Scientist: The target is CTP synthase from Bifidobacterium, possibly just one domain of it: MTAAAVYGINTATRHMDLIHIRTIDNRHVHDYGKVRHHHIRDDRFEMVDGVRVTPLPRTVFDCARKQSFPDALAVIEAVLRERVMSKDELERCFESLPGWNKDVALRALAPATGDTENGGEAYALGVMLEERFAMPLLQEPIVDPYNACTVYRVDFAWRDEHGGLIVAELDGRVKYKDRSMFRNGNLSETIIAEKEREERIRLVVKGMVRFSFREALERAQLVRKLESIGVPRSM

The starting binder is a nanobody, numbered sequentially along its chain: QVQLVESGGGLVQAGDSLRLSCAASGRTFRLFAMGWFRQAPGKERERVASINAVSGSTDYADSVKGRFTISRDNAKRTLYLQMNTLKPEDTAVYYCAAEDWSLQTYWGQGTQVTVSS

The predicted pose of the binder on its target:
Amino acid sequence: MTAAAVYGINTATRHMDLIHIRTIDNRHVHDYGKVRHHHIRDDRFEMVDGVRVTPLPRTVFDCARKQSFPDALAVIEAVLRERVMSKDELERCFESLPGWNKDVALRALAPATGDTENGGEAYALGVMLEERFAMPLLQEPIVDPYNACTVYRVDFAWRDEHGGLIVAELDGRVKYKDRSMFRNGNLSETIIAEKEREERIRLVVKGMVRFSFREALERAQLVRKLESIGVPRSM
Amino acid sequence: QVQLVESGGGLVQAGDSLRLSCAASGRTFRLFAMGWFRQAPGKERERVASINAVSGSTDYADSVKGRFTISRDNAKRTLYLQMNTLKPEDTAVYYCAAEDWSLQTYWGQGTQVTVSS
Repeated sequence: MTAAAVYGINTATRHMDLIHIRTIDNRHVHDYGKVRHHHIRDDRFEMVDGVRVTPLPRTVFDCARKQSFPDALAVIEAVLRERVMSKDELERCFESLPGWNKDVALRALAPATGDTENGGEAYALGVMLEERFAMPLLQEPIVDPYNACTVYRVDFAWRDEHGGLIVAELDGRVKYKDRSMFRNGNLSETIIAEKEREERIRLVVKGMVRFSFREALERAQLVRKLESIGVPRSM
Repeated sequence: QVQLVESGGGLVQAGDSLRLSCAASGRTFRLFAMGWFRQAPGKERERVASINAVSGSTDYADSVKGRFTISRDNAKRTLYLQMNTLKPEDTAVYYCAAEDWSLQTYWGQGTQVTVSS
């Protein structure tokens, strides 16, 4: 069990936060534990749920500096999203803590806002930025064209040079492990509502794509989809 | 929050090489992209080359492909433009530029490059 998972950064979901943190933290904890116990005698540990862990700021720093940019961003986004630490606190910690690749961790922190909904969105954002797409608006509100009281929030949005809105969304998966999410509905009603939502959004945006997390991992399909709707590139 | 200072400009002969430097200071970890732009007399400023601060990928204007190389030294916080096989058409004021994650653009003051026949 990694320190990030013990601190409760691991929200019990199938989403990227759990998988990324667990996979990265297993590799990270292995390298980190060996290095810290043999080379640096920093004995500051916290006990959380009866498990000995390193302090959270050090854990986040070590995860961020040892990962790819999308993975590092996903870890940082999880910390910010859960309000475990502020961005200013993370920055101060990253600047002061010893370790190689400090610039890697700081670079991943720079675009982080905590506004992605989950680790999959955070990872996808990291891929978009590495592929030189412009920084998107996150969770951008779109008013239902037929009902001004209904507002949809889209995962990623850009404005083109004419002010038109271009939208990309990470495909959601219906979660069957928590039946409370379906107490007053069924799968057919969920699918119908999602289709209606997409239809309403498409009436007011210049382009919209949906992509899977697999497409974000593999990149080429995500890049093609974003290019197909004219997502702007950074400088 | 970010300051850019160019150096290395000057007067050279056609066919010569020149290397421009841009020293960046301040919160440079916030930068996503850096690049070189140029402006010849009577013309609009145009992009010459850019580099993504995250991936390291580069892009060049067609007029300089194969002759110019953009590079970055993260340890020195310095952006370079190696300009080979210079032509009189390359005469311009060259500007270092950077863009942060919020799309705020920062500019240097510029350095003159003059290529004589």

Where does it sit?

Colleague: On a surface of helices and loops, including target E91, L106, A110, P111, L129, R132 and the terminal M235. These structures and outcomes are plausible, but all are computed rather than measured. Each trial is compared with the parent, the best design so far.

Scientist: The first trial is F32->Y in CDR1, where the binder's phenylalanine rests against target P111 and L129. What happens?

Colleague: It is predicted to be damaging. The variant has no reliable placement; perhaps a hydroxyl suits those nonpolar neighbors poorly.

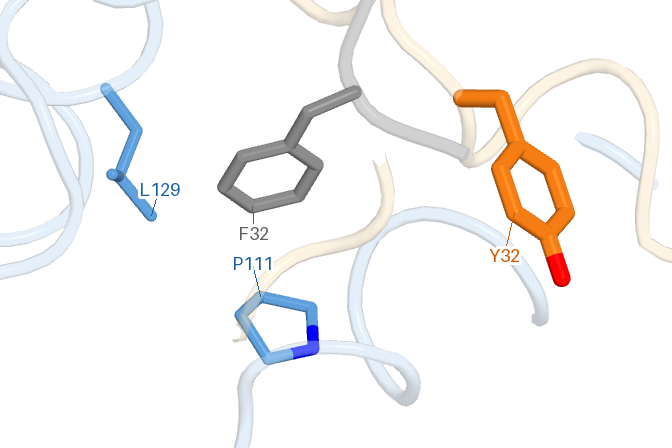
F32->Y overlaid on the parent's pose near P111 and L129, with the old side chain gray, the new one orange and target residues blue. In every panel, a dashed line is a polar contact in that particular model; the text goes by what most predictions agree on, which may be fewer bonds.

Scientist: And R27->N/A53->E? R27 in CDR1 forms a salt bridge with target E91, and A53 in CDR2 grazes target R107.

Colleague: The pair is expected to hurt, and its binding mode is uncertain. Losing the salt bridge could matter, but either mutation may be responsible.

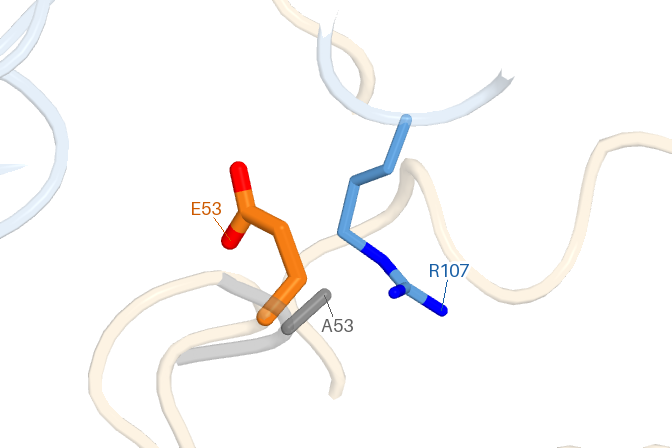
A53->E overlaid on the parent's pose beside target R107.

Scientist: In CDR3, E99 lies against target M235 and hydrogen-bonds to its backbone. What about E99->L?

Colleague: That is predicted to be damaging, with no dependable pose. Leucine cannot make that hydrogen bond, which may be the cost.

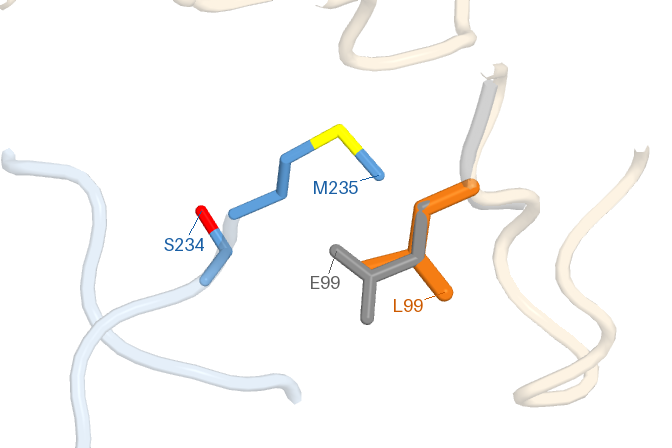
E99->L overlaid on the parent's pose near target S234 and M235.

Scientist: F29 in CDR1 leans on target E91 and L106. How does F29->Y fare?

Colleague: It is predicted to be advantageous and becomes the parent. The ring keeps its packing while the hydroxyl hydrogen-bonds to target E91 and E95, the likely gain. Binder R27 also pairs with E95, though E99 loses its backbone bond.

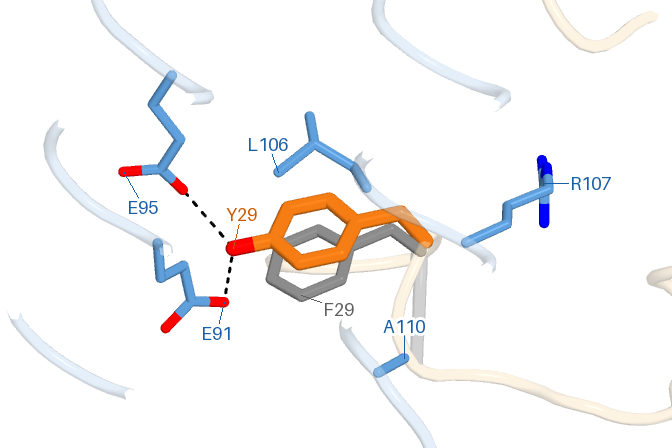
F29->Y among target E91, E95 and L106.

Scientist: What about G35->Q, at a CDR1 glycine that only brushes target M235?

Colleague: Expect it to hurt badly. No convincing pose emerges, possibly because glutamine crowds the space M235 occupies.

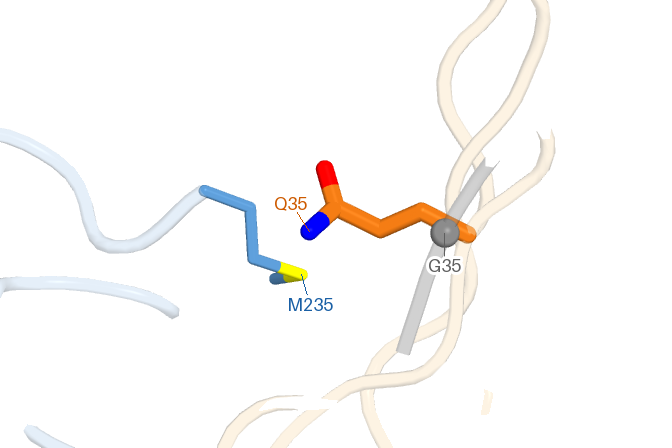
G35->Q beside target M235.

Scientist: Next is R30->Y/V54->I. R30 in CDR1 pairs with target E91 and touches A110; V54 in CDR2 meets target F69 and E130.

Colleague: Together they are expected to help, and both carry forward. Y30 keeps A110 without the salt bridge, while I54 adds target R107. Binder F32 gains target L129 and E99 regains its bond, though R27 loses E95. Isoleucine may fill its space better, but neither mutation is isolated.

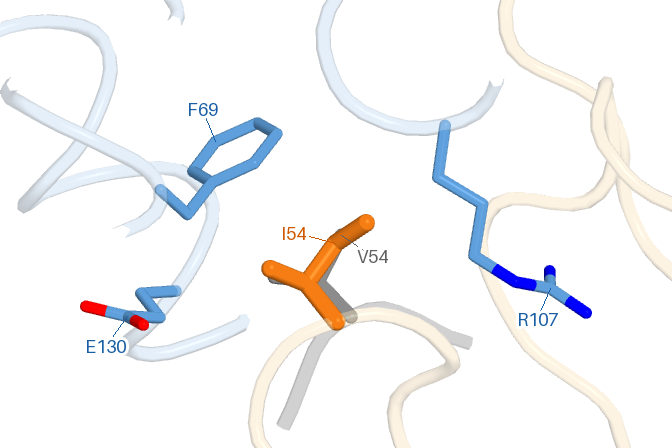
V54->I with target F69, R107 and E130.

Scientist: And A33->D/S57->D? A33 in CDR1 sits against target M235, and S57 in CDR2 skims target R132.

Colleague: The prediction is severely damaging, without a trustworthy pose. A charge against methionine could be costly, though S57->D may contribute.

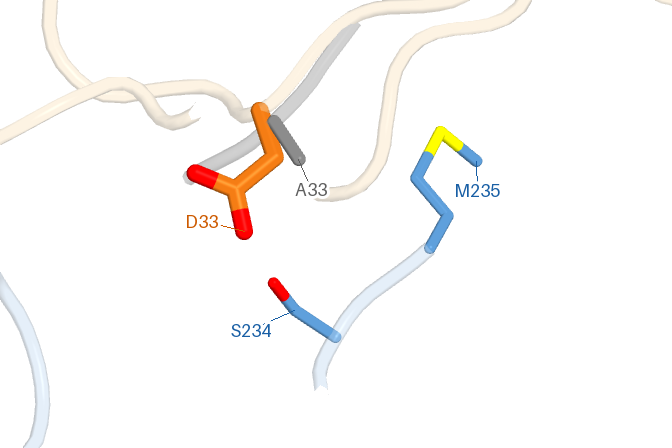
A33->D overlaid on the parent's pose near target S234 and M235.

Scientist: S50 in CDR2 hydrogen-bonds to target R132 and the M235 backbone, and nestles against M235. What does S50->F do?

Colleague: It is expected to hurt greatly, leaving the placement unresolved. Phenylalanine removes the bonding hydroxyl and is probably too bulky here.

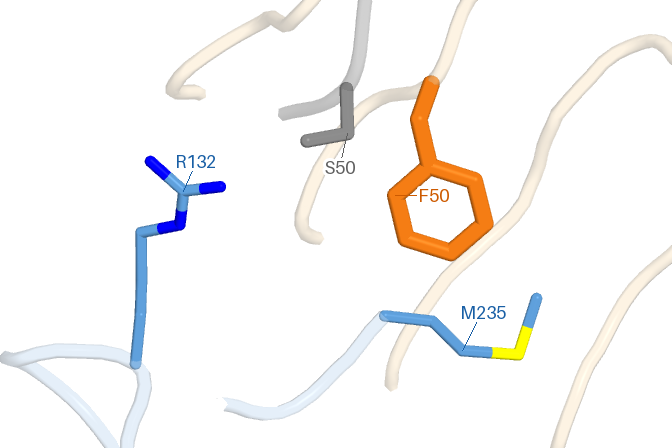
S50->F near target R132 and M235.

Scientist: Now Y29->F, where the tyrosine bonds to target E91 and E95 and contacts L106.

Colleague: The reversal is predicted to be damaging. Packing against E91 and L106 survives, but both hydrogen bonds go, supporting the hydroxyl's importance.

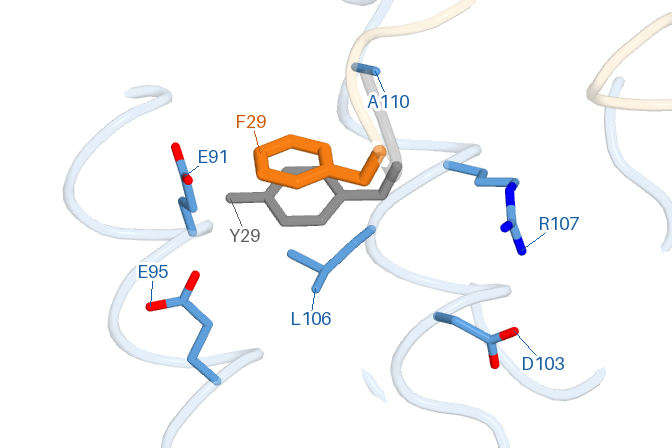
Y29->F among target E91, E95 and L106.

Scientist: What of F32->M/A33->S? F32 now touches target L129, F133 and S234, while A33 meets M235.

Colleague: These are predicted to be very damaging, and no clear pose is found. Losing the ring or adding polarity beside methionine could each explain it.

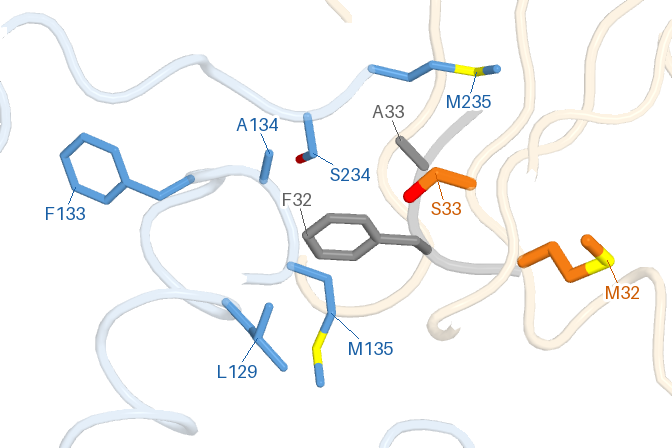
F32->M/A33->S near target L129, F133, S234 and M235.

Scientist: Take Y29->F/A33->G, changing the tyrosine bonded to target E91 and E95 and the alanine against M235.

Colleague: This is expected to hurt badly. F29 retains only L106, and G33 scarcely reaches M235. Since Y29->F alone costs less in the same parent, alanine's methyl probably matters too, for packing or loop shape.

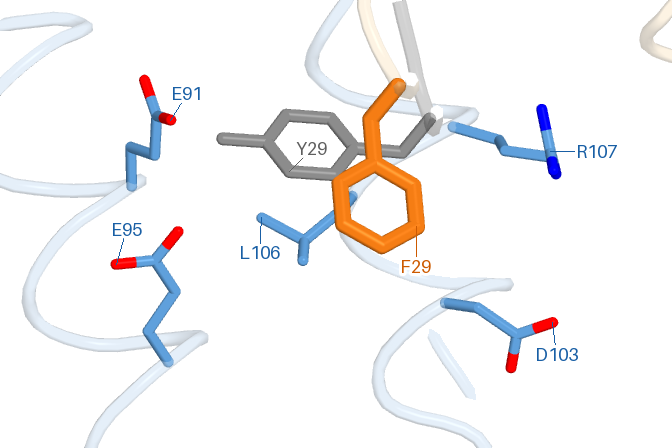
Y29->F with target E91, E95 and L106.

Scientist: W101 in CDR3 covers target A110, P111 and L129. How about W101->F?

Colleague: It is predicted to be advantageous, giving a new parent. F101 keeps the same partners, and binder I54 trades target R107 for L129. The smaller ring may fit better, though the contacts don't clearly explain the gain.

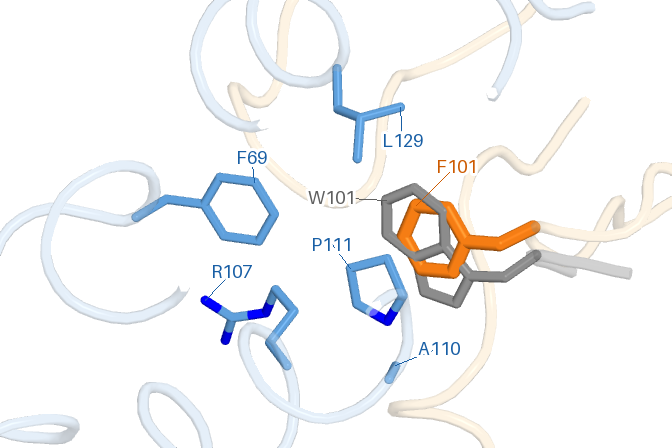
W101->F against target A110, P111 and L129.

Scientist: Then Y30->R/A53->L. Y30 now touches target K87, E91 and A110 and hydrogen-bonds to E91; A53 lightly contacts R107.

Colleague: The combination is expected to help and is kept. R30 restores the E91 salt bridge, while L53 still only grazes R107. Binder L31 gains a backbone bond to R107, and A97 reaches target M235. Charge pairing may contribute, but the credit cannot be divided.

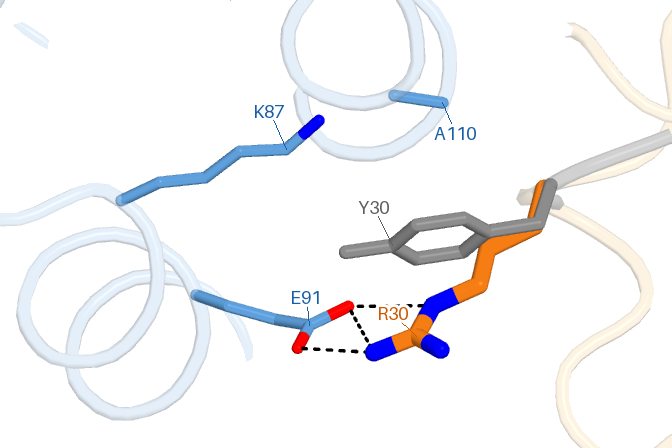
Y30->R near target K87, E91 and A110.

Scientist: And Y29->T/A33->L? Y29 contacts target E91, E95 and L106; A33 now just brushes S234 and M235.

Colleague: Heavy damage is predicted. L33 meets M235, but T29 keeps only L106, binder R30 loses its salt bridge, and F32 shifts off target L129 and A134. Threonine is probably too short to reach the glutamates, and leucine may displace its neighbors.

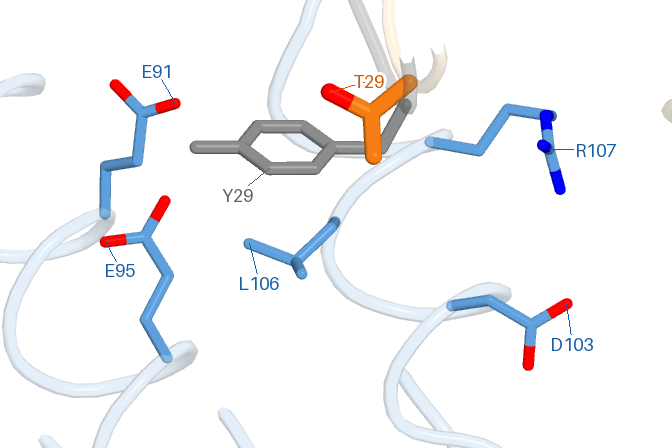
Y29->T near target E91, E95 and L106.

Scientist: What about N52->I/E99->R? N52 in CDR2 bonds to the target L129 backbone and lies against R132; E99 bonds to the M235 backbone.

Colleague: They are expected to hurt. I52 keeps R132 but loses its hydrogen bond, while R99 still touches M235 and bonds to the target S234 backbone instead. The contacts gained by binder L31 and A97 disappear. Disturbed backbone bonding is a plausible cause, from either mutation.

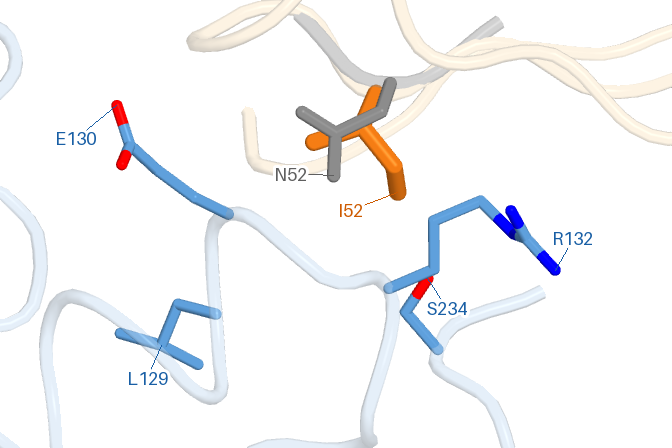
N52->I near target L129, E130 and R132.

Scientist: How does F101->L do, replacing the ring on target A110, P111 and L129?

Colleague: It is predicted to be strongly damaging. Leucine loses A110, and binder Y29 and R30 lose some of their glutamate contacts. A flat ring seems to cover this patch better and may steady the whole pose.

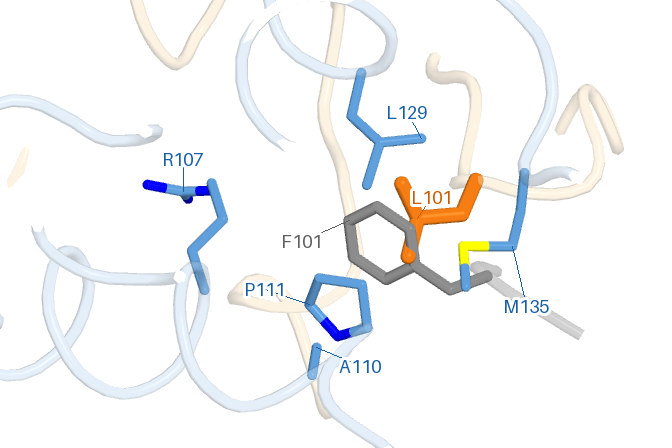
F101->L near target A110, P111 and L129.

Scientist: And I54->A, where isoleucine contacts target F69, L129 and E130?

Colleague: That is expected to hurt considerably. Alanine reaches only F69, probably leaving a gap, and binder R47 comes near the like charge of target R132.

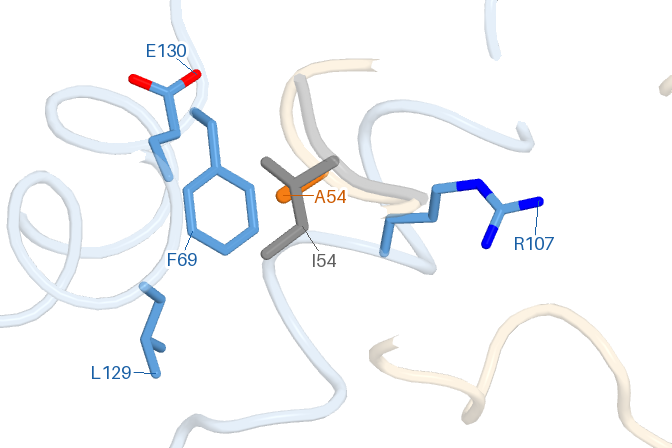
I54->A near target F69, L129 and E130.

Scientist: Which design comes out best overall?

Colleague: The one carrying F29->Y/A53->L/V54->I/W101->F, with R30 restored. It has a confidently modelled interface and is predicted to bind far better than the start: QVQLVESGGGLVQAGDSLRLSCAASGRTYRLFAMGWFRQAPGKERERVASINLISGSTDYADSVKGRFTISRDNAKRTLYLQMNTLKPEDTAVYYCAAEDFSLQTYWGQGTQVTVSS

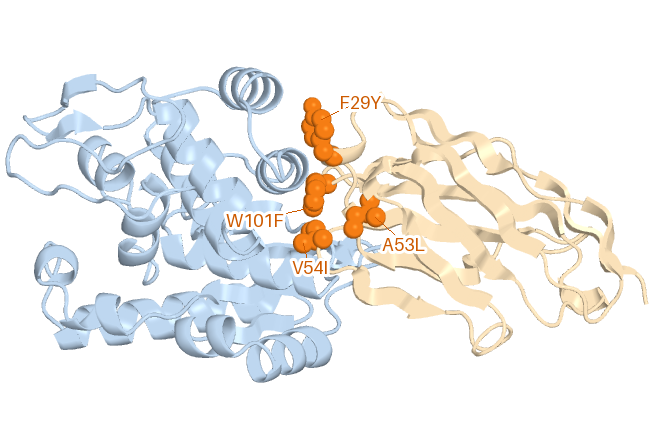
The final complex, with the target pale blue, the binder pale orange and side chains differing from the start as orange spheres.

Scientist: So what does this target want from a binder?

Colleague: The predictions favor tyrosine at binder position 29, bonding to target E91 and E95, with arginines at 27 and 30 offering salt bridges. They favor phenylalanine at 101 over target A110, P111 and L129, phenylalanine at 32 beside L129, and isoleucine at 54 against F69, L129 and E130. Around target M235, they favor small binder residues, A33, G35 and S50, plus the hydrogen bond from E99. Binder N52 and L53 belong to the best design, but neither is tested alone. The predictions argue against crowding M235, removing polar groups that bond to the target, and trimming 54 to alanine or 101 to leucine.